Mutating a minibinder against a Bacillaceae DUF2507 protein

The surface this binder covered, on a DUF2507 domain-containing protein from Bacillaceae, consisted of an exposed beta strand, a helical patch beside it and charged loops at either end. The binder was an 83-residue minibinder that faced this surface with its own beta sheet.

Target sequence: MSGEDNKEQTAGQYGYDLIRNDILRTILGGEHDRLLYWVGKKVARDNPLESVEELISFFQRAEWGQLQRLKEKRSEYIFELTGDWMGRKDRRCYQLEAGFLAETFEVWHEVTTAVTYTQKRNSTIFTVHFDRNDTVNVSD

Starting binder: DDDITVKVERDGDDIKVTAELDPGERASTIIRLSGDDDYDFDKDAEIEVKAFEYGNYIFAQVSVYNDGDLEESAQKIIKKKKN

Computed backbone of the complex, before any changes:
Amino acid sequence: MSGEDNKEQTAGQYGYDLIRNDILRTILGGEHDRLLYWVGKKVARDNPLESVEELISFFQRAEWGQLQRLKEKRSEYIFELTGDWMGRKDRRCYQLEAGFLAETFEVWHEVTTAVTYTQKRNSTIFTVHFDRNDTVNVSD
Amino acid sequence: DDDITVKVERDGDDIKVTAELDPGERASTIIRLSGDDDYDFDKDAEIEVKAFEYGNYIFAQVSVYNDGDLEESAQKIIKKKKN
Repeated sequence: MSGEDNKEQTAGQYGYDLIRNDILRTILGGEHDRLLYWVGKKVARDNPLESVEELISFFQRAEWGQLQRLKEKRSEYIFELTGDWMGRKDRRCYQLEAGFLAETFEVWHEVTTAVTYTQKRNSTIFTVHFDRNDTVNVSD
Repeated sequence: DDDITVKVERDGDDIKVTAELDPGERASTIIRLSGDDDYDFDKDAEIEVKAFEYGNYIFAQVSVYNDGDLEESAQKIIKKKKN
């Protein structure tokens, strides 16, 4: 085991990664990825945001990484997420962030929304898919 | 709920993933792996495919590993048919 594979960590960052990567996988077991997507949507409901700028700030504050909008198309938006932990040894499951994005955009645009991602060497690309023929009621 | 059956067919950089939840309930998609001009599918690369459902969607995930290290992972959604 090499400590040099990890960026220098504060005690808080170590604790976050321990919960995010080890404890959650142990608790959630075989349903881990599916439940993280659901949890991400729940976290978004509990933390409503009003703009892409607030979304970027939330990602930084939550230690989820640096989020950047890449493209907006009629049926999809594309975001790039980067972070120092990303790479060949990245252990995070990004279903959490995907679910959060899905709920956030579903509320903003009032249409059924799903989010998928592609992991590359040092970034994760999220695609926000809008089903514009399937409107939703977002009343509180 | 653990009854998702996944069939995978490779054509170059395109991977066709077919997921079946129940007999006769089927959806498929094509996942293109490689966002890098130099990356070709290594013949010895390990490919992992996962599928799970959430709501009206099936998420299909394909991951490519070289020597145990993740090279690329991609997801597609498959919308379930309404009965």

All structures and binding changes here were computed, and none was measured. Each mutant was made from the current lead, meaning the best design so far. Mutated positions always belong to the binder, and target residues are identified as such.

1. Introducing F to D at position 52, Y to R at position 57 and I to T at position 77 gave a large decline in predicted binding. F52 had rested against target D33, R34 and Q95, Y57 against target T112 and A114, and I77 against target T116 and H129. The mutant could not be placed reliably, plausibly because so much nonpolar surface went at once.

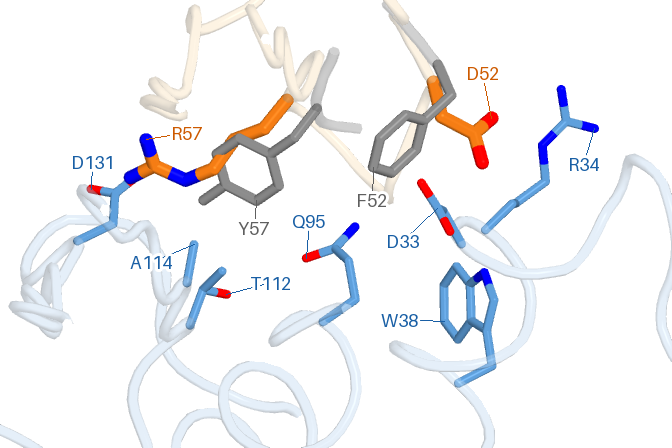
Y to R at position 57 and F to D at position 52, with old side chains gray, new ones orange and target residues, including D33, R34, T112 and A114, blue. Each close-up shows one of several predicted models, with close polar atoms joined by dashes; the text follows the consensus of the predictions, so the two can differ.

2. The computed binding call for L to M at position 70, S to D at position 73 and K to E at position 79 was a loss. L70 and S73 had contacted target Q119, and K79 had formed a salt bridge with target D131. Reversing that charge may have hurt, but there was no dependable pose to check.

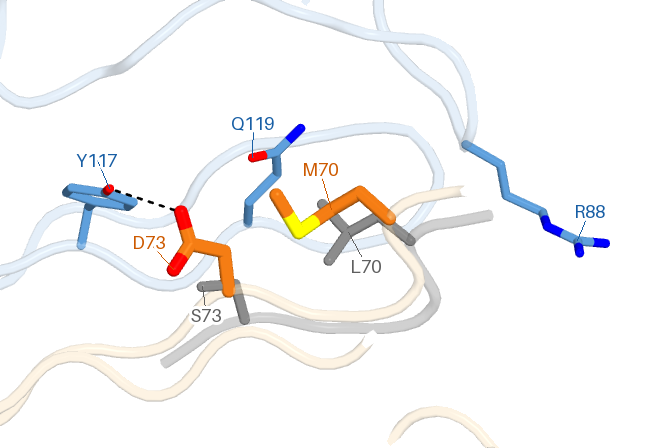
S to D at position 73 and L to M at position 70, with target R88, Y117 and Q119.

3. With the starting design still the baseline, F to Y at position 59 plus E to R at position 72 left predicted affinity about level. The tyrosine gained a hydrogen bond to target Y37 but gave up contact with target T116. R72 lay against target K120, bringing like charges together. The gains and costs may have cancelled.

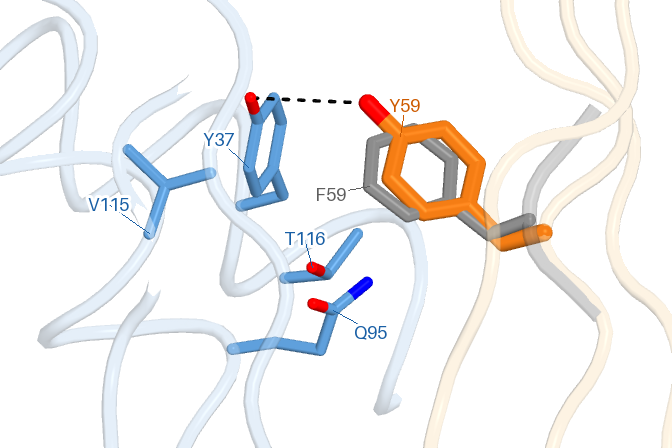
F to Y at position 59, with target Y37, Q95, V115 and T116.

4. Introducing K to Q at position 76 improved predicted binding, and this mutant became the current lead. Both side chains only grazed target T116, so local contacts did not explain the gain. Elsewhere, binder E71 picked up a salt bridge to target R121, while binder S73 lost its packing against target Q119.

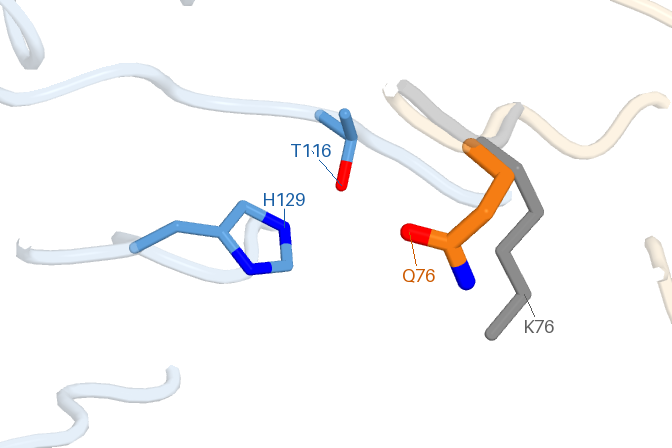
K to Q at position 76, with target T116 and H129.

5. The modelled binding call for E to I at position 72 with A to K at position 74 was a gain, and both were carried forward. The old residues had scarcely reached the target strand, whereas both new ones settled against target T118. Isoleucine and the hydrocarbon stem of lysine can each cover a threonine methyl group, which may have outweighed losing the salt bridge from binder E71 to target R88.

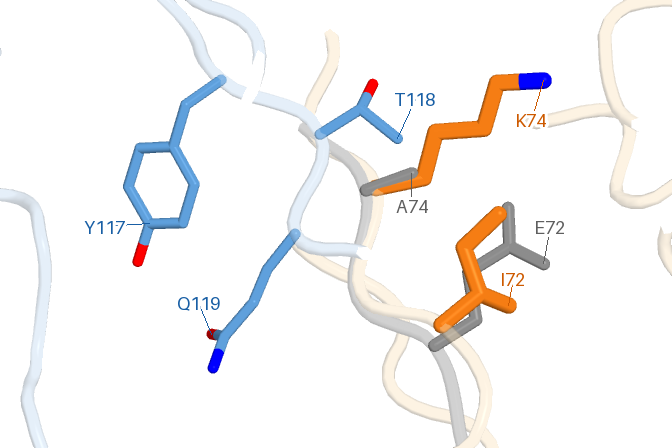
E to I at position 72 and A to K at position 74, with target Y117, T118 and Q119.

6. Against the current lead, D to N at position 2, Q to T at position 75 and I to L at position 77 lowered predicted affinity. Position 2 made no lasting contact. T75 kept the hydrogen bonds to the backbone of target Y117 but lost glutamine's contacts with target Q95 and T116. L77 additionally reached target A114, while binder F59 came off target T116. This mutant alone could not separate the effects.

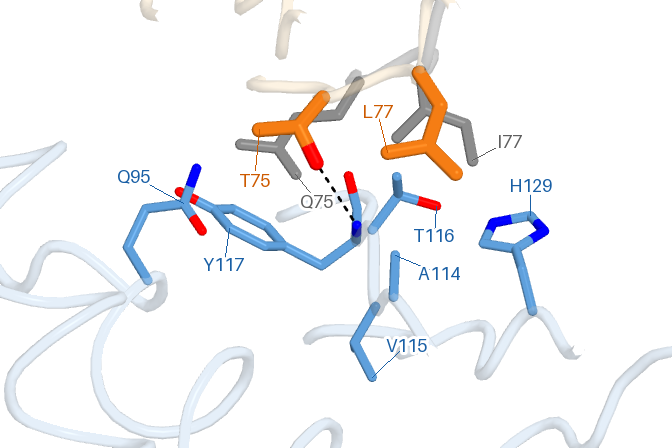
Q to T at position 75 and I to L at position 77, with target Q95, T116, Y117 and H129.

7. Introducing E to A at position 71 produced no real shift in predicted binding, so the glutamate stayed. Alanine gave up the salt bridge to target R121, suggesting that this pair contributed little, as is common for charges exposed to water.

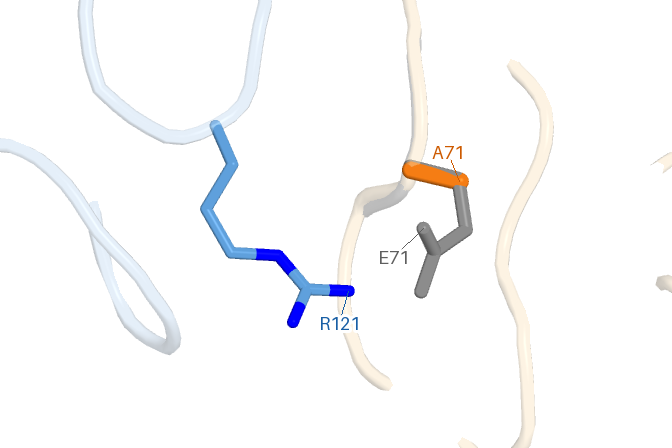
E to A at position 71, with target R121.

8. For D to S at position 1, N to K at position 56 and Q to T at position 75, the computed call was a gain in binding, making this the current lead. Position 1 stayed off the interface. N56 had only brushed target D134, but K56 formed salt bridges with target D131 and D134. T75 again dropped the hydrogen bond to target Q95, and this time binder Y54 took it up, also bonding to the backbone of target R34. Either the charge pairing or this rearrangement could have helped.

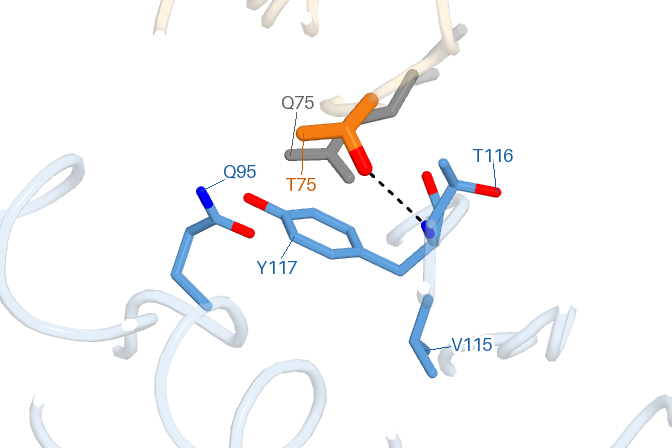
Q to T at position 75, with target Q95, V115, T116 and Y117.

9. Relative to that lead, K to E at position 56 with L to A at position 70 sharply lowered predicted affinity. The salt bridges to target D131 and D134 vanished, leaving an acid beside D134. L70 had been only marginally in contact, so charge repulsion seemed the likelier cause, although it was not isolated and contacts along binder positions 71 to 73 also shifted.

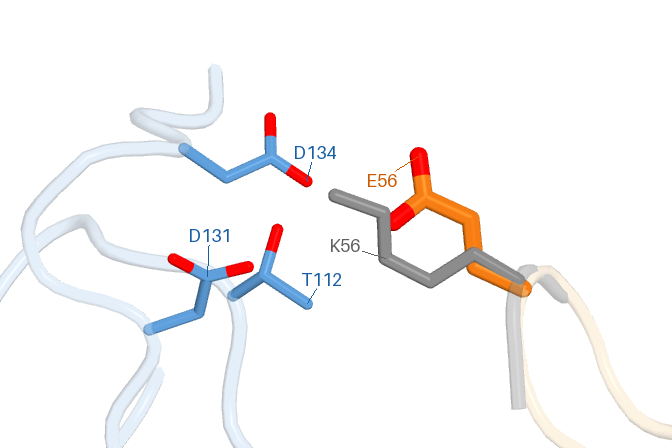
K to E at position 56, with target T112, D131 and D134.

10. Putting in E to V at position 71 and S to A at position 73 left modelled binding about the same, and neither was kept. In the current lead E71 paired with target R88 and R121, and valine lost both. Alanine preserved the packing and backbone hydrogen bond with target Q119, so the serine hydroxyl appeared dispensable.

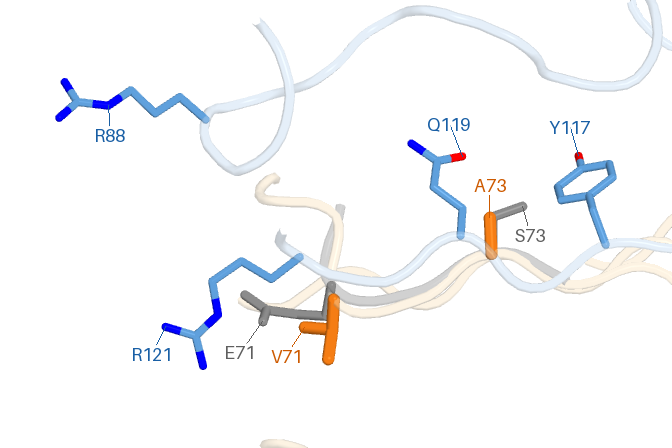
S to A at position 73 and E to V at position 71, with target R88, Q119 and R121.

11. The predicted binding call for S to Y at position 73 was a loss. Tyrosine kept the backbone bond to target Q119, leaned on target Y117 and hydrogen bonded to target D33. However, binder F52, Y54 and K56 lost contacts with target D33, Q95 and D131, respectively. The bulky ring probably disturbed how the whole binder sat.

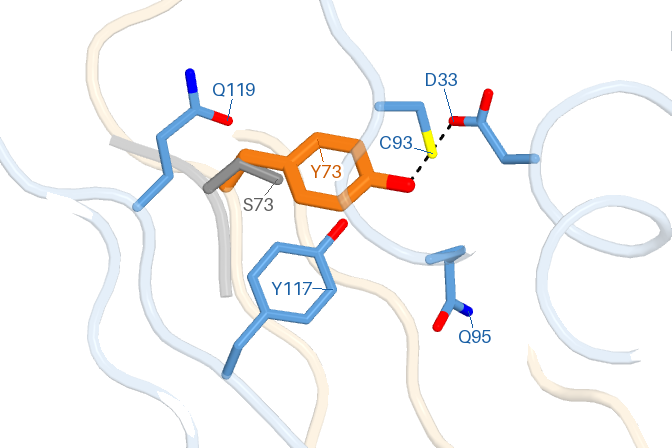
S to Y at position 73, with target D33, Y117 and Q119.

12. With the current lead as baseline, D to F at position 37, F to V at position 52 and Y to F at position 54 greatly reduced predicted affinity. Binder position 37 had no stable contact either way. The smaller V52 retained target R34 but lost target D33. Lacking a hydroxyl, F54 still lay against target Y37 and W38 but made no hydrogen bond to target R34 or Q95. Either loss at the helical patch could have mattered.

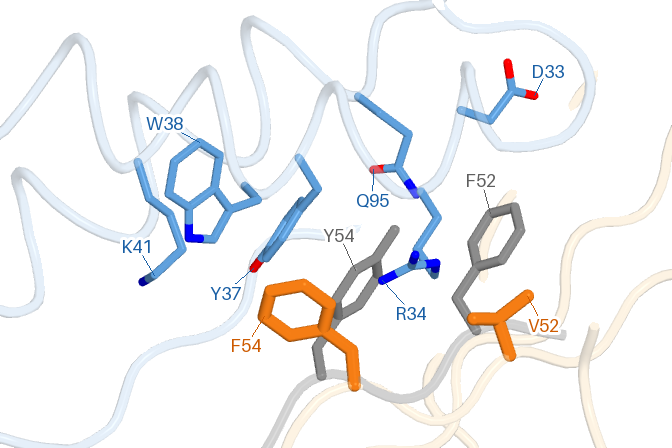
Y to F at position 54 and F to V at position 52, with target D33, R34, Y37, W38 and Q95.

13. Introducing S to A at position 73 and I to L at position 77 brought a decline in computed binding. Both positions kept their partners, but binder Y54, T75 and K80 lost contacts with target Q95, T116 and D131, respectively. Since A73 had been tolerated in mutant 10, suspicion fell on leucine, whose different branching may have shifted its neighbours.

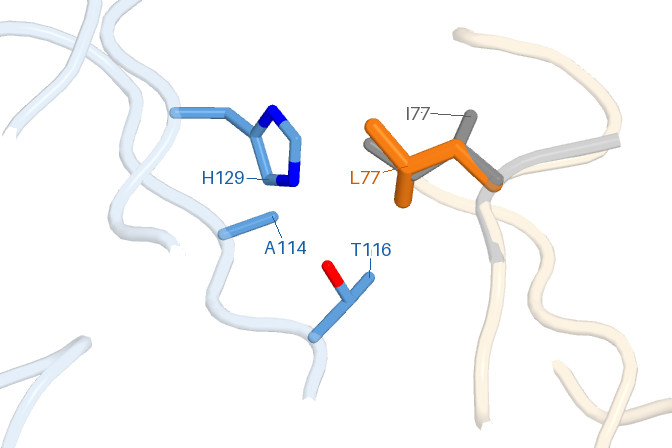
I to L at position 77, with target A114, T116 and H129.

14. The binding call for F to L at position 52, I to T at position 77 and N to V at position 83 was a large predicted loss. L52 still met target D33 and R34 and added target Q95, while position 83 had been peripheral. T77 lost target H129 and only skimmed target T116, and binder F59 left target A114 and V115. Thinner nonpolar packing was a plausible cause, though no single mutation could be blamed.

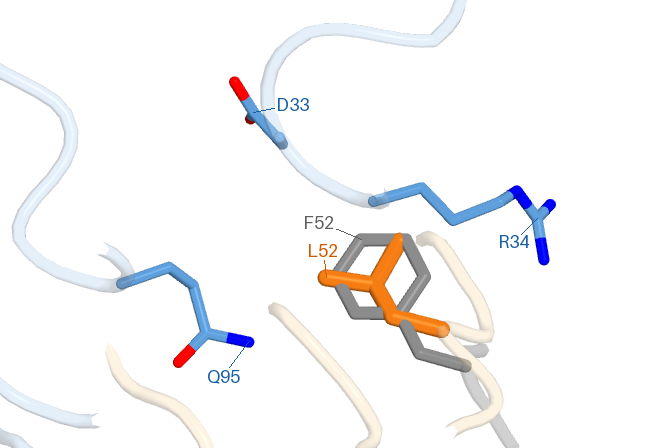
F to L at position 52, with target D33, R34 and Q95.

15. Compared with the current lead, F to W at position 59 lowered expected affinity. Phenylalanine had covered target Y37, A114, V115 and T116, whereas tryptophan retained only Y37 and A114. Binder Y54 also lost its hydrogen bonds to target R34 and Q95, suggesting that the larger ring fitted poorly.

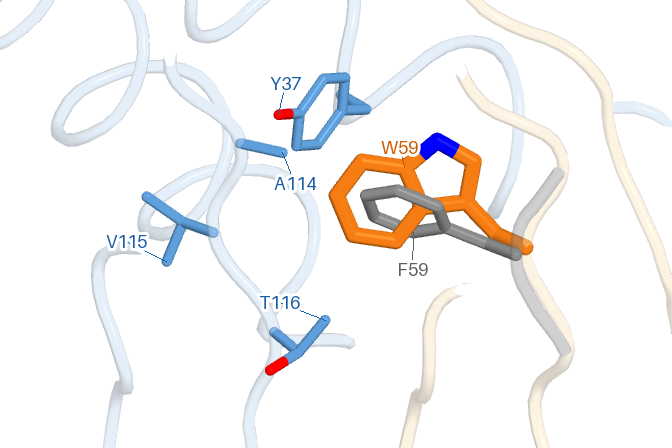
F to W at position 59, with target Y37, A114, V115 and T116.

16. Combining E to V at position 71 with I to L at position 77 gave a decline in predicted binding. V71 lost the salt bridges, as it had without penalty in mutant 10. L77 still met target T116 and H129, but binder F59, I72 and T75 each lost some packing along the target strand. This again pointed to leucine, although it was not tested alone.

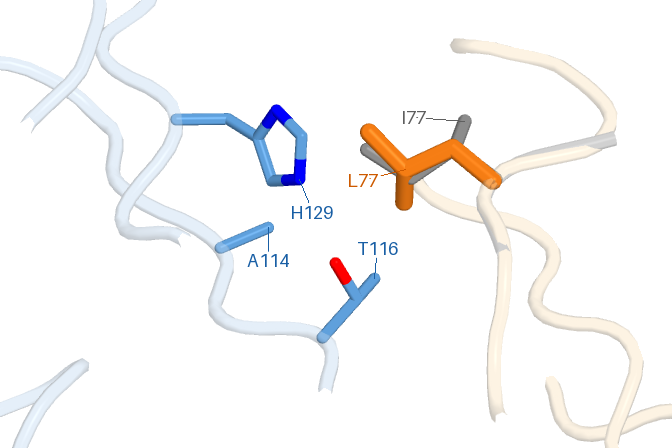
I to L at position 77, with target A114, T116 and H129.

17. The computed binding call for I to H at position 77 was a loss. Histidine kept target T116 and H129 and added target A114, yet binder Y54 lost its hydrogen bonds to target R34 and Q95. A flat, more polar ring apparently seated the binder less well than isoleucine did.

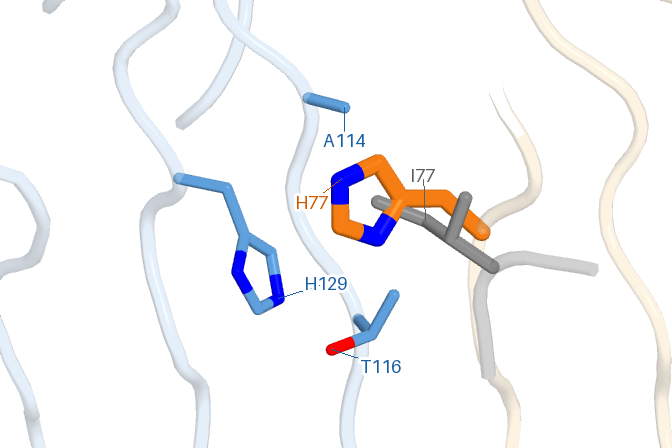
I to H at position 77, with target A114, T116 and H129.

The best design overall was mutant 8, with a confidently modelled interface and far better predicted binding than the start. It carried D to S at position 1, N to K at position 56, E to I at position 72, A to K at position 74, Q to T at position 75 and K to Q at position 76.

Final binder: SDDITVKVERDGDDIKVTAELDPGERASTIIRLSGDDDYDFDKDAEIEVKAFEYGKYIFAQVSVYNDGDLEISKTQIIKKKKN

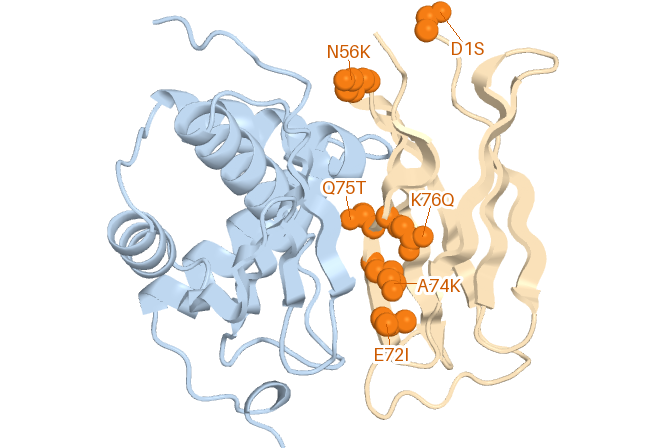
The whole final complex, with the target pale blue, the binder pale orange and side chains that differ from the start as orange spheres.

The predictions favored a binder strand paired backbone to backbone with target Y117 and Q119, through T75 and a small residue at position 73. Alongside it, they favored side chains at 72 and 74 with enough hydrocarbon to cover target T118, isoleucine at 77 against target T116 and H129, and phenylalanine at 59 between the target's strand and its Y37. The best design covered the helical patch with F52 and a hydrogen-bonding Y54, laid Y57 over target T112 and A114, and offered K56 to the acidic loop at target D131 and D134. The salt bridges from position 71 appeared optional.

The clearest things to avoid, each predicted to weaken binding on its own, were tyrosine at 73, tryptophan at 59 and histidine at 77. On the less direct evidence of combined mutations, the predictions also disfavored an acid at 56, leucine or threonine at 77, a nonaromatic residue at 52 and removal of the hydroxyl at 54.